# Shaping a minibinder against a C-deglycosylation enzyme beta subunit

The surface this binder covers is mostly loops: a stretch rich in tyrosine and arginine, an aromatic patch beside it, a run of methionine and proline leading into a strand, and the start of the chain. It belongs to the beta subunit of a C-deglycosylation enzyme from Bacillota. The binder is a 65-residue minibinder with three helices, the third making most of the contacts. Every structure here, and every gain or loss in binding, is computed rather than measured.

Target sequence: MFAKHMYNPDGFKNTVVNDEIVGFQFDMRIQYYRGVTLSIIRNIEVEVDGEAYQREDIRFTVNGETFTLEEMRTVIDNRWLFGQFATVTVMKQGGLKTGAHHIKCTQTIAPSYMPMILVHPGEYDFEIR

Starting binder: GEEFEEAVREFRSLMAKVRKKFPGFDYDDSELEEQVAKLRGDPEGRELLMDALSLEMEYFRELLQ

Predicted complex (target, then binder):
Amino acid sequence: MFAKHMYNPDGFKNTVVNDEIVGFQFDMRIQYYRGVTLSIIRNIEVEVDGEAYQREDIRFTVNGETFTLEEMRTVIDNRWLFGQFATVTVMKQGGLKTGAHHIKCTQTIAPSYMPMILVHPGEYDFEIR
Amino acid sequence: GEEFEEAVREFRSLMAKVRKKFPGFDYDDSELEEQVAKLRGDPEGRELLMDALSLEMEYFRELLQ
């Protein structure tokens, strides 16, 4: 069952830098009942229309700062709060085509107080205009 | 609503059982309690929290088997 409020329905778009589409982005909330320090986020996996993207192509933006997933490993002074949208940007030359798409995004987090790593898959249908 | 309070009560009950089974589970529930209090008047926030709690309770039930 997917949380119907996890994604910002208005946040799916191609990412433009200097008049070039360098990727696509979307906003999502943490799939957890409380906030986490960024360093405990082990992975954000993105698959759109069956195409999986590389970890190295993910950018995570929260509280005005943007990180690669590798950079987040040592970030202890930034938190992703419950109910807060963070923006995930996937670096992909040319972005996504206009039209309907389906995303699968899996959040992997490892809070120190939990006896296991938490793997939270999610799915959403969206459009690129 | 009443569905939200029931979900929170169930979550607290399962968490207490997990803490007994896993003594190293050092959970501080103060952040949960702040969110519960804040979200009682926020219908969208309550639904979001209920969904998150439901997901974690699935993990807790598996741990307790």
């Amino acid at each position: 069952m997917f949380a119907k409020h996890m994604y910002n329905p208005d946040g799916f778009k191609n990412t433009v830098v200097n008049d070039e589409i360098v990727g696509f982005q979307f906003d999502m909330r943490i799939q957890y009942y409380r906030g986490v320090t960024l360093s405990i986020i082990r992975n954000i996996e993105v698959e759109v229309d069956g195409e999986a993207y590389q970890r190295e192509d993910i950018r995570f933006t929260v509280n005005g700062e943007t990180f690669t997933l590798e950079e987040m490993r040592t970030v202890i002074d930034n938190r992703w709060l419950f109910g807060q949208f963070a923006t995930v940007t996937v670096m992909k030359q040319g972005g996504l085509k206009t039209g309907a798409h389906h995303i699968k995004c899996t959040q992997t987090i490892a809070p120190s107080y939990m006896p296991m790593i938490l793997v939270h898959p999610g799915e959403y249908d969206f459009e690129i205009r | 609503g009443e569905e939200f309070e029931e979900a929170v009560r169930e979550f607290r009950s399962l968490m207490a059982k997990v803490r007994k089974k896993f003594p190293g589970f050092d959970y501080d529930d103060s952040e949960l309690e702040e969110q519960v209090a804040k979200l009682r008047g926020d219908p969208e926030g309550r639904e979001l929290l209920m969904d998150a709690l439901s997901l974690e309770m699935e993990y807790f039930r598996e741990l307790l088997q």

Each candidate is built on the best design so far, the current lead, and compared with it. Changes are always to the binder.

## Asp28→Lys + Ala52→Glu

The binder bearing Asp28→Lys + Ala52→Glu is predicted to engage the target far less tightly than the starting design does. Binder Asp28, in the loop after helix 1, only grazes target Arg34, while Ala52 on helix 3 sits against target Tyr32 and Tyr33. The variant cannot be placed reliably, so its contacts are unknown. Glutamate may crowd the tyrosines, or lysine may repel the arginine. Neither change is kept.

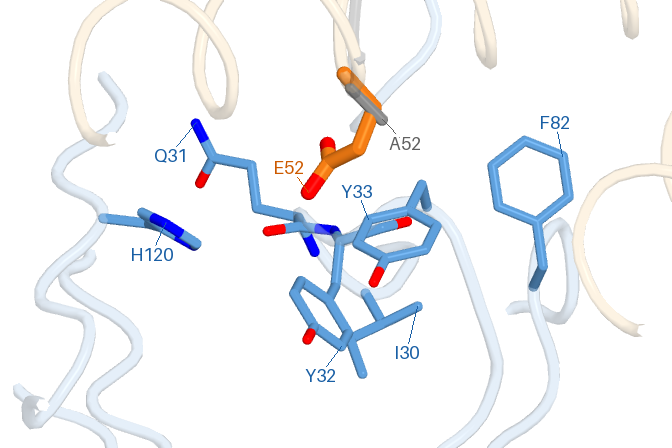
Ala52→Glu, laid onto the earlier design's pose near target Gln31, Tyr32 and Tyr33, with the old side chain gray, the new one orange and target residues blue. Only one of the repeated predictions is pictured each time, with dashes for its possible hydrogen bonds; a bond that most other predictions lack is treated as absent in the text.

## Tyr27→Leu + Ala52→Thr

In the Tyr27→Leu + Ala52→Thr variant, predicted recognition of the target is better. At binder loop position 27, leucine gives up target Tyr33 but keeps Arg34 and Tyr113. Binder Thr52 retains both of alanine's tyrosine contacts and adds target Gln31. A modestly larger, uncharged side chain may fill this space better, though the credit cannot be divided between the changes. Both go forward.

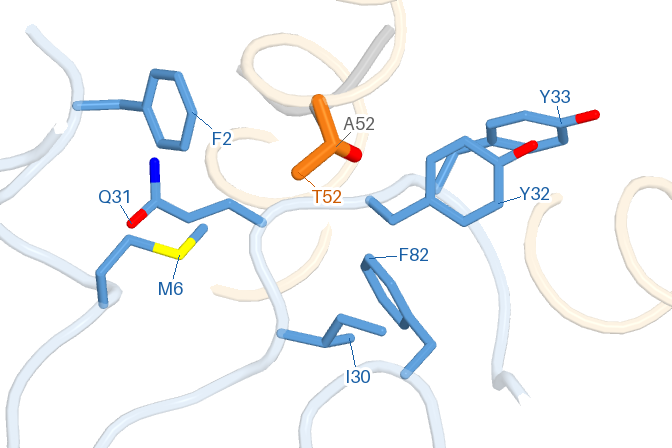
Ala52→Thr beside target Gln31, Tyr32, Tyr33 and Phe82.

## Leu53→Lys + Glu56→Val

Looking at Leu53→Lys + Glu56→Val, the computed binding verdict is unfavorable. Both helix 3 positions keep their partners, target Tyr33 for 53 and Tyr32 and Tyr33 for 56, and the lysine adds a hydrogen bond to the Tyr33 backbone. Elsewhere contacts shuffle, with binder Met15 reaching that tyrosine and Leu49 leaving it. Putting a charge into a hydrophobic cluster may cost more than the bond repays, or valine may be too short. The lead stands.

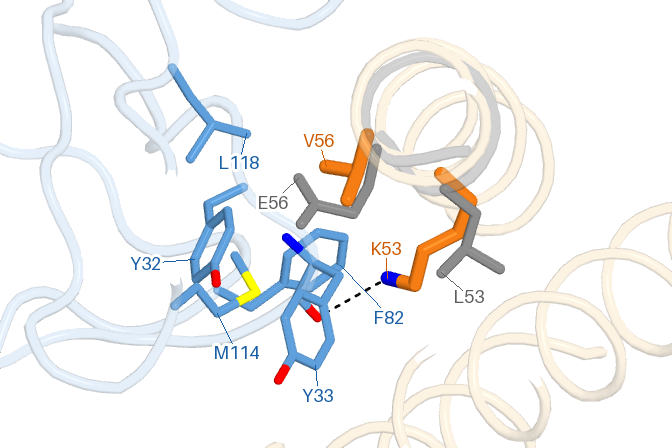
Leu53→Lys + Glu56→Val with target Tyr32, Tyr33, Met114 and Leu118.

## Gln35→Asn

Basically, Gln35→Asn pushes predicted binding upward. Glutamine at this helix 2 position rests against target Phe82. Asparagine, one methylene shorter, keeps that contact and hydrogen-bonds to the backbone of target Tyr33, while binder Leu32 also comes against the tyrosine. The shorter amide seems to have the reach needed to hold this loop. Asn35 joins the lead.

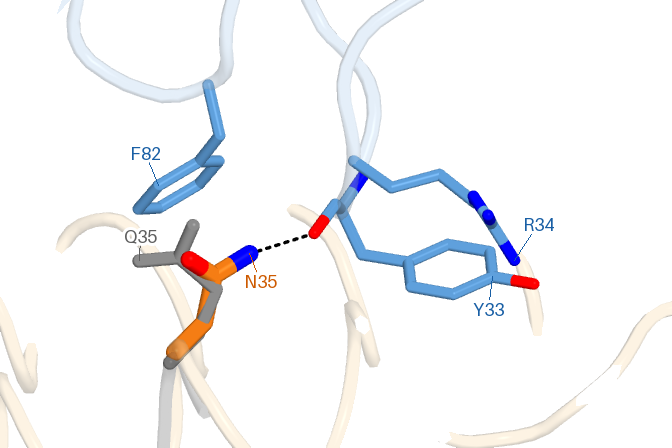
Gln35→Asn near target Tyr33, Arg34 and Phe82.

## Glu31→Asp + Tyr59→Val

As a variant of the current lead, Glu31→Asp + Tyr59→Val is expected to be a much weaker binder. On helix 2, binder Glu31 forms salt bridges with target Arg34 and Arg79 and a hydrogen bond to the Gly35 backbone. The shorter aspartate keeps only Arg34. On helix 3, Val59 still touches target Met116 and Leu118 but loses tyrosine's hydrogen bond to the Val119 backbone. Either loss of polar anchoring could be responsible, and both changes are dropped.

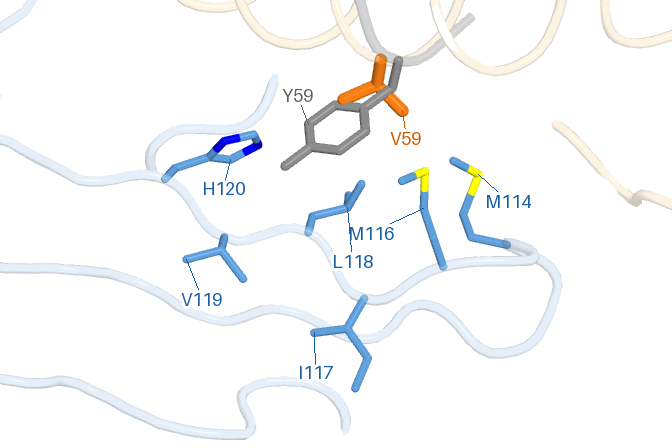
Tyr59→Val against target Met116, Leu118, Val119 and His120.

## Asn35→Ile

The binder bearing Asn35→Ile is modelled as engaging the target far less tightly than the current lead does. Isoleucine still meets target Phe82, but its side chain cannot hydrogen-bond to the Tyr33 backbone. Binder Leu39 also slips off target Phe82, and Leu49 off Tyr33. A branched hydrocarbon apparently removes an anchor and unsettles its neighbors. Asn35 stays.

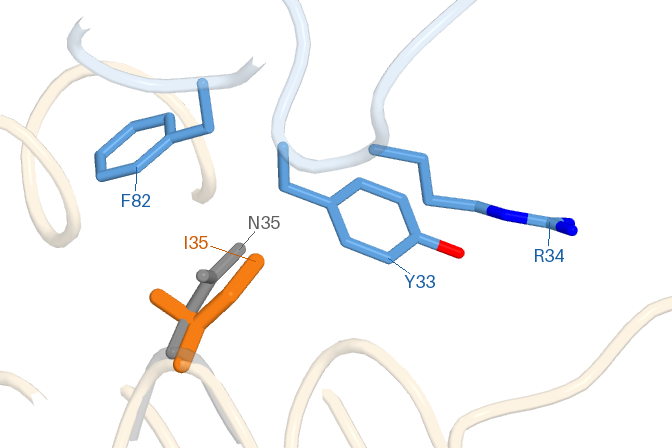
Asn35→Ile beside target Tyr33, Arg34 and Phe82.

## Phe11→Tyr

In the Phe11→Tyr variant, computed recognition of the target is much poorer. Binder Phe11 reaches from helix 1 to target Tyr33. Tyrosine keeps the contact and adds a hydrogen bond, so the contacts do not explain the drop. Possibly the hydroxyl is costly to accommodate in these hydrophobic surroundings. The lead keeps Phe11.

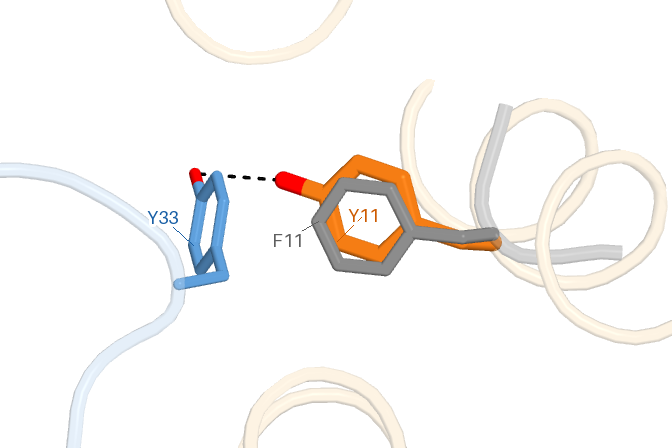
Phe11→Tyr next to target Tyr33.

## Tyr59→Asp

Looking at Tyr59→Asp, the predicted binding verdict is favorable. Binder Asp59 keeps target Met116 and Leu118 and trades the hydrogen bond to the Val119 backbone for one to His120. Binder Glu56 also reaches target Leu118, and Thr52 reaches Met6. The position evidently needs no ring, and a carboxylate may suit the histidine in a way the earlier valine could not. Asp59 is carried forward.

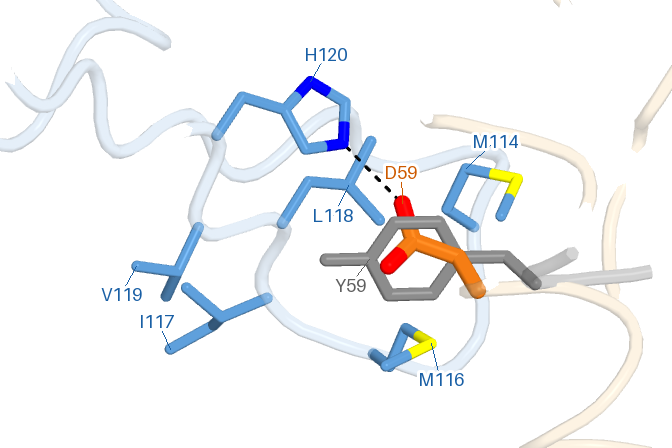
Tyr59→Asp with target Met116, Leu118, Val119 and His120.

## Leu55→Ile

Basically, Leu55→Ile moves modelled binding upward. Leucine on helix 3 touches target Gln31 and His120, whereas isoleucine keeps only the histidine. Nearby, binder Thr52 gains target Phe82 and Ser54 gains Phe2, although Glu44 loses His5. The benefit may come from the helix settling differently around a side chain that branches closer to the backbone. Ile55 enters the lead.

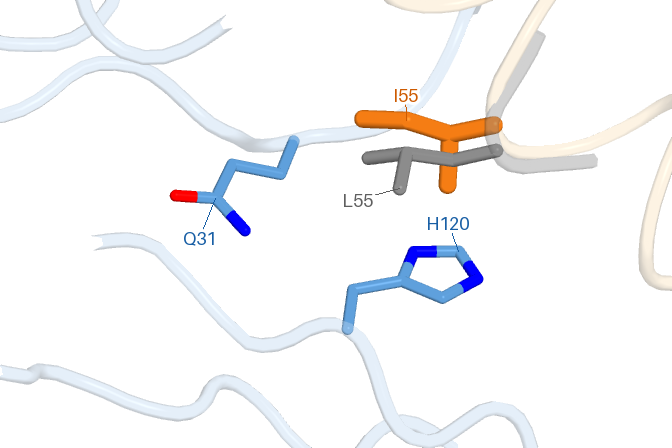
Leu55→Ile beside target Gln31 and His120.

## Leu32→Glu

As a variant of the current lead, Leu32→Glu is predicted to be a far weaker binder. Position 32 on helix 2 touches target Tyr33 with either side chain. With glutamate, however, binder Leu49 and Leu53 both lose that tyrosine, and Thr52 loses target Gln31. The charge probably disrupts the hydrophobic cradle around the ring. Leu32 is retained.

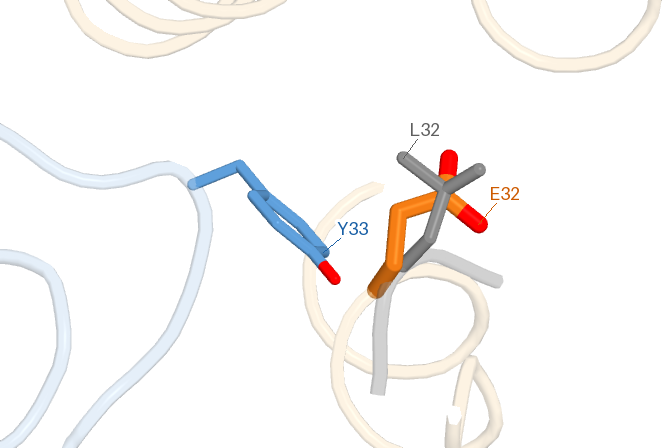
Leu32→Glu against target Tyr33.

## Glu56→Leu

The binder bearing Glu56→Leu is expected to engage the target much less tightly than the current lead does. Leucine keeps glutamate's contacts with target Tyr32, Tyr33 and Leu118 and adds His120. But binder Thr52 loses target Met6 and Phe82, and Asp59 loses Leu118. The valine tried here was also part of a poorer candidate, so a flexible, polar-tipped side chain may seat helix 3 better than a branched hydrophobe. Glu56 stays.

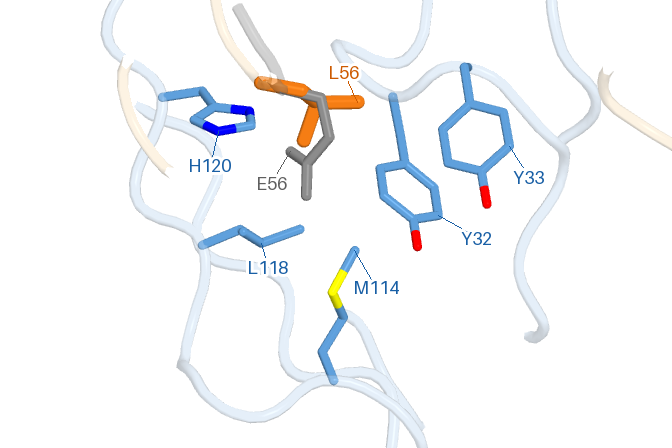
Glu56→Leu among target Tyr32, Tyr33, Leu118 and His120.

## Glu62→His + Leu63→Met

In the Glu62→His + Leu63→Met variant, predicted recognition of the target is poorer. Near the end of helix 3, position 62 only brushes target Met116 before and after. Binder Met63 adds target Met114 to leucine's contacts with Pro115 and Met116, but Asp59 loses Met116. The longer side chain may displace the helix end, though the histidine could contribute too. Neither change is adopted.

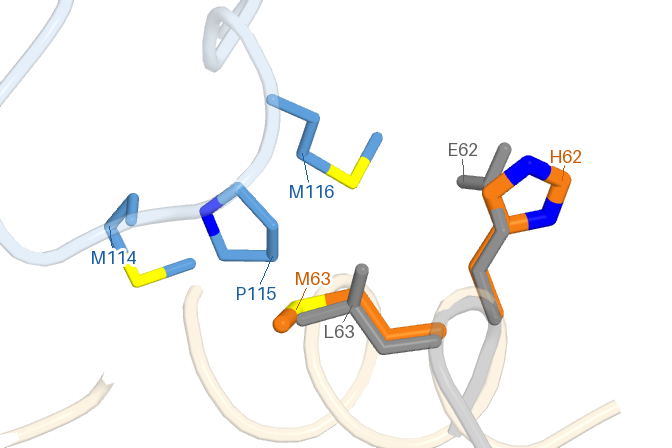
Glu62→His + Leu63→Met along target Met114, Pro115 and Met116.

## Asn35→Val

Looking at Asn35→Val, the modelled binding verdict is strongly unfavorable. Like isoleucine, valine keeps target Phe82 but forfeits the hydrogen bond to the Tyr33 backbone. Binder Glu31 also loses its salt bridge to target Arg79, and Leu49 again leaves Tyr33. Valine is close to asparagine in size, which suggests that the amide matters more than compactness alone. The lead is unchanged.

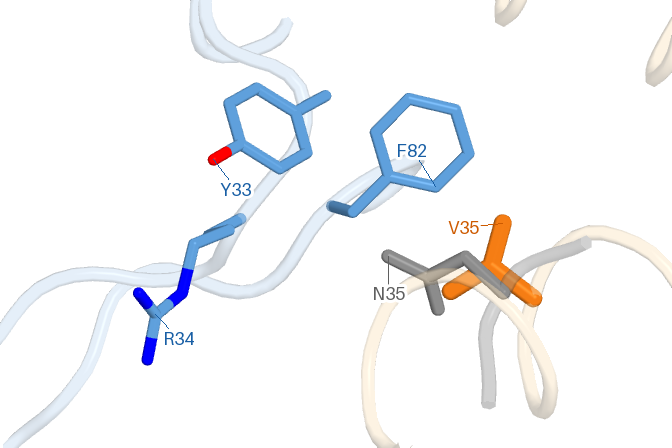
Asn35→Val near target Tyr33, Arg34 and Phe82.

## Phe22→Glu + Leu27→Met

Basically, Phe22→Glu + Leu27→Met pushes computed binding downward. Both positions lie in the loop after helix 1. Binder Glu22 still touches target Pro115, but without a ring to lay against it. Binder Leu27 now rests on target Tyr113 and Met114, and methionine exchanges Met114 for Tyr33 and Arg34. Binder Asp59 meanwhile loses target Met116 and Leu118, so either change may loosen this end of the interface. Both are set aside.

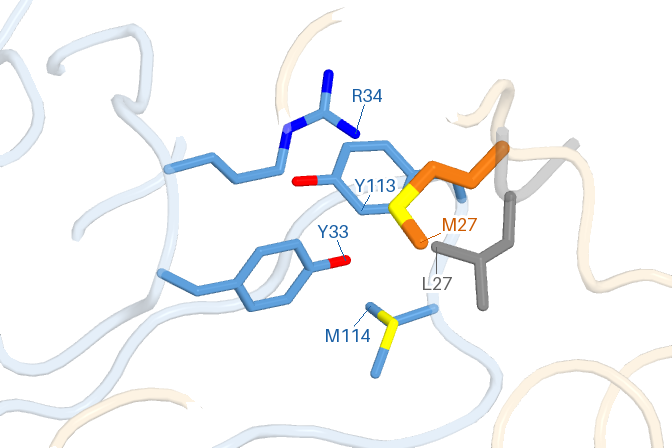
Leu27→Met with target Tyr33, Arg34, Tyr113 and Met114.

## Leu63→Lys

As a variant of the current lead, Leu63→Lys is predicted to be a weaker binder. Lysine keeps target Pro115 and Met116 and hydrogen-bonds to the proline's backbone, while binder Val18 and Phe60 pick up contacts on the same loop. Yet binder Asp59 loses target Met116 and Leu118. As with methionine, a long side chain at 63 may shift the preceding helical turn. Leu63 remains.

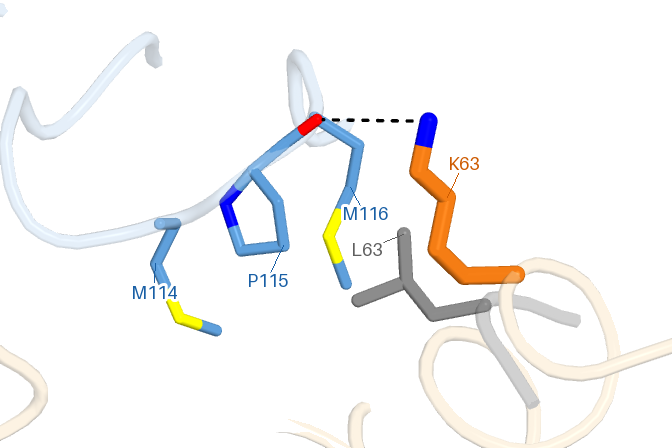
Leu63→Lys beside target Met114, Pro115 and Met116.

## Phe22→Met

The binder bearing Phe22→Met is computed to engage the target far less tightly than the current lead does. Methionine still touches target Pro115, and the backbone of binder Asp28 gains a hydrogen bond to target Arg34. However, binder Leu27 loses target Met114, and Asp59 loses Met116 and Leu118. Aromatic rings sit well against proline, and both replacements at 22 are consistent with the ring steadying this region. Phe22 is kept.

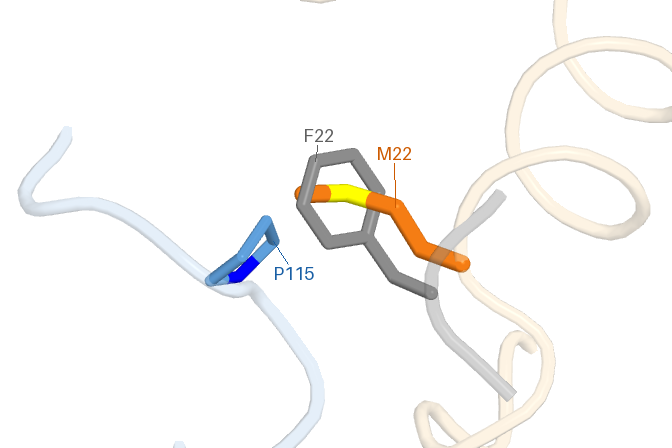
Phe22→Met against target Pro115.

## Asp51→Thr

In the Asp51→Thr variant, modelled recognition of the target is poorer. Binder Asp51 on helix 3 touches target Phe2. Threonine adds Met6, but binder Thr52 loses that same residue. The binder's first loop also shifts toward target Arg34, with Phe25 leaving target Pro115 and Leu27 leaving Met114. The new contact looks like a trade rather than a gain, though these rearrangements give no clear cause. Asp51 stays.

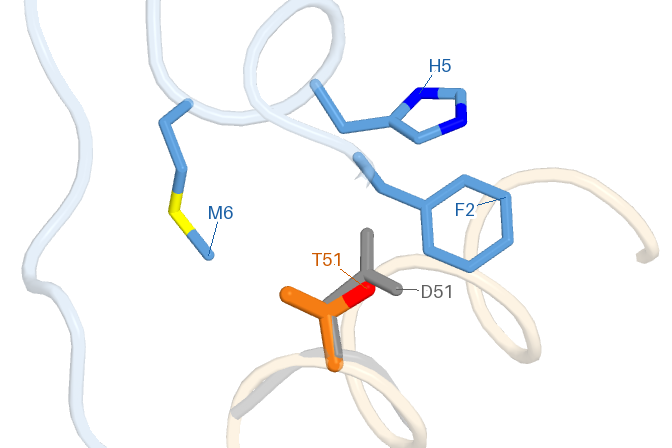
Asp51→Thr near target Phe2, His5 and Met6.

## The resulting design

The best design is the lead established by Leu55→Ile, and it carries Tyr27→Leu + Gln35→Asn + Ala52→Thr + Leu55→Ile + Tyr59→Asp. It is predicted to bind far better than the starting design, with a confidently modelled interface.

Final binder: GEEFEEAVREFRSLMAKVRKKFPGFDLDDSELEENVAKLRGDPEGRELLMDTLSIEMEDFRELLQ

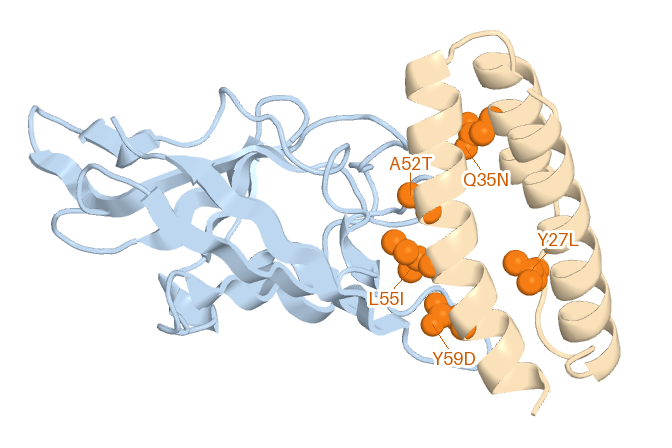
The final complex, with the target pale blue, the binder pale orange and the side chains that differ from the start as orange spheres.

## What this target wants from a binder

The predictions favor a largely hydrophobic cradle for target Tyr33, built from binder Phe11, Met15, Leu32, Leu49 and Leu53. Beside it they favor a small, uncharged residue at 52, where threonine touches target Met6, Gln31, Tyr32, Tyr33 and Phe82. Binder Leu39 and Leu48 help cover that phenylalanine.

The preferred polar anchors appear to depend on reach. Binder Asn35 bonds to the target's Tyr33 backbone, Glu31 spans target Arg34 and Arg79, and Asp59 bonds to target His120. Along helix 3, the models also prefer Asp51, Ile55 and Glu56. Over the target's loop from Tyr113 to Met116, they favor binder Phe22 and Leu63, accompanied by Phe25, Leu27 and Phe60.

The predictions argue against adding charges or a hydroxyl to the cradle, placing branched hydrophobes at binder positions 35 or 56, removing the ring at 22, and lengthening the side chain at 63. An extra hydrogen bond or contact often accompanies weaker predicted binding here, so a change is best judged by whether its neighbors also keep their hold on the target.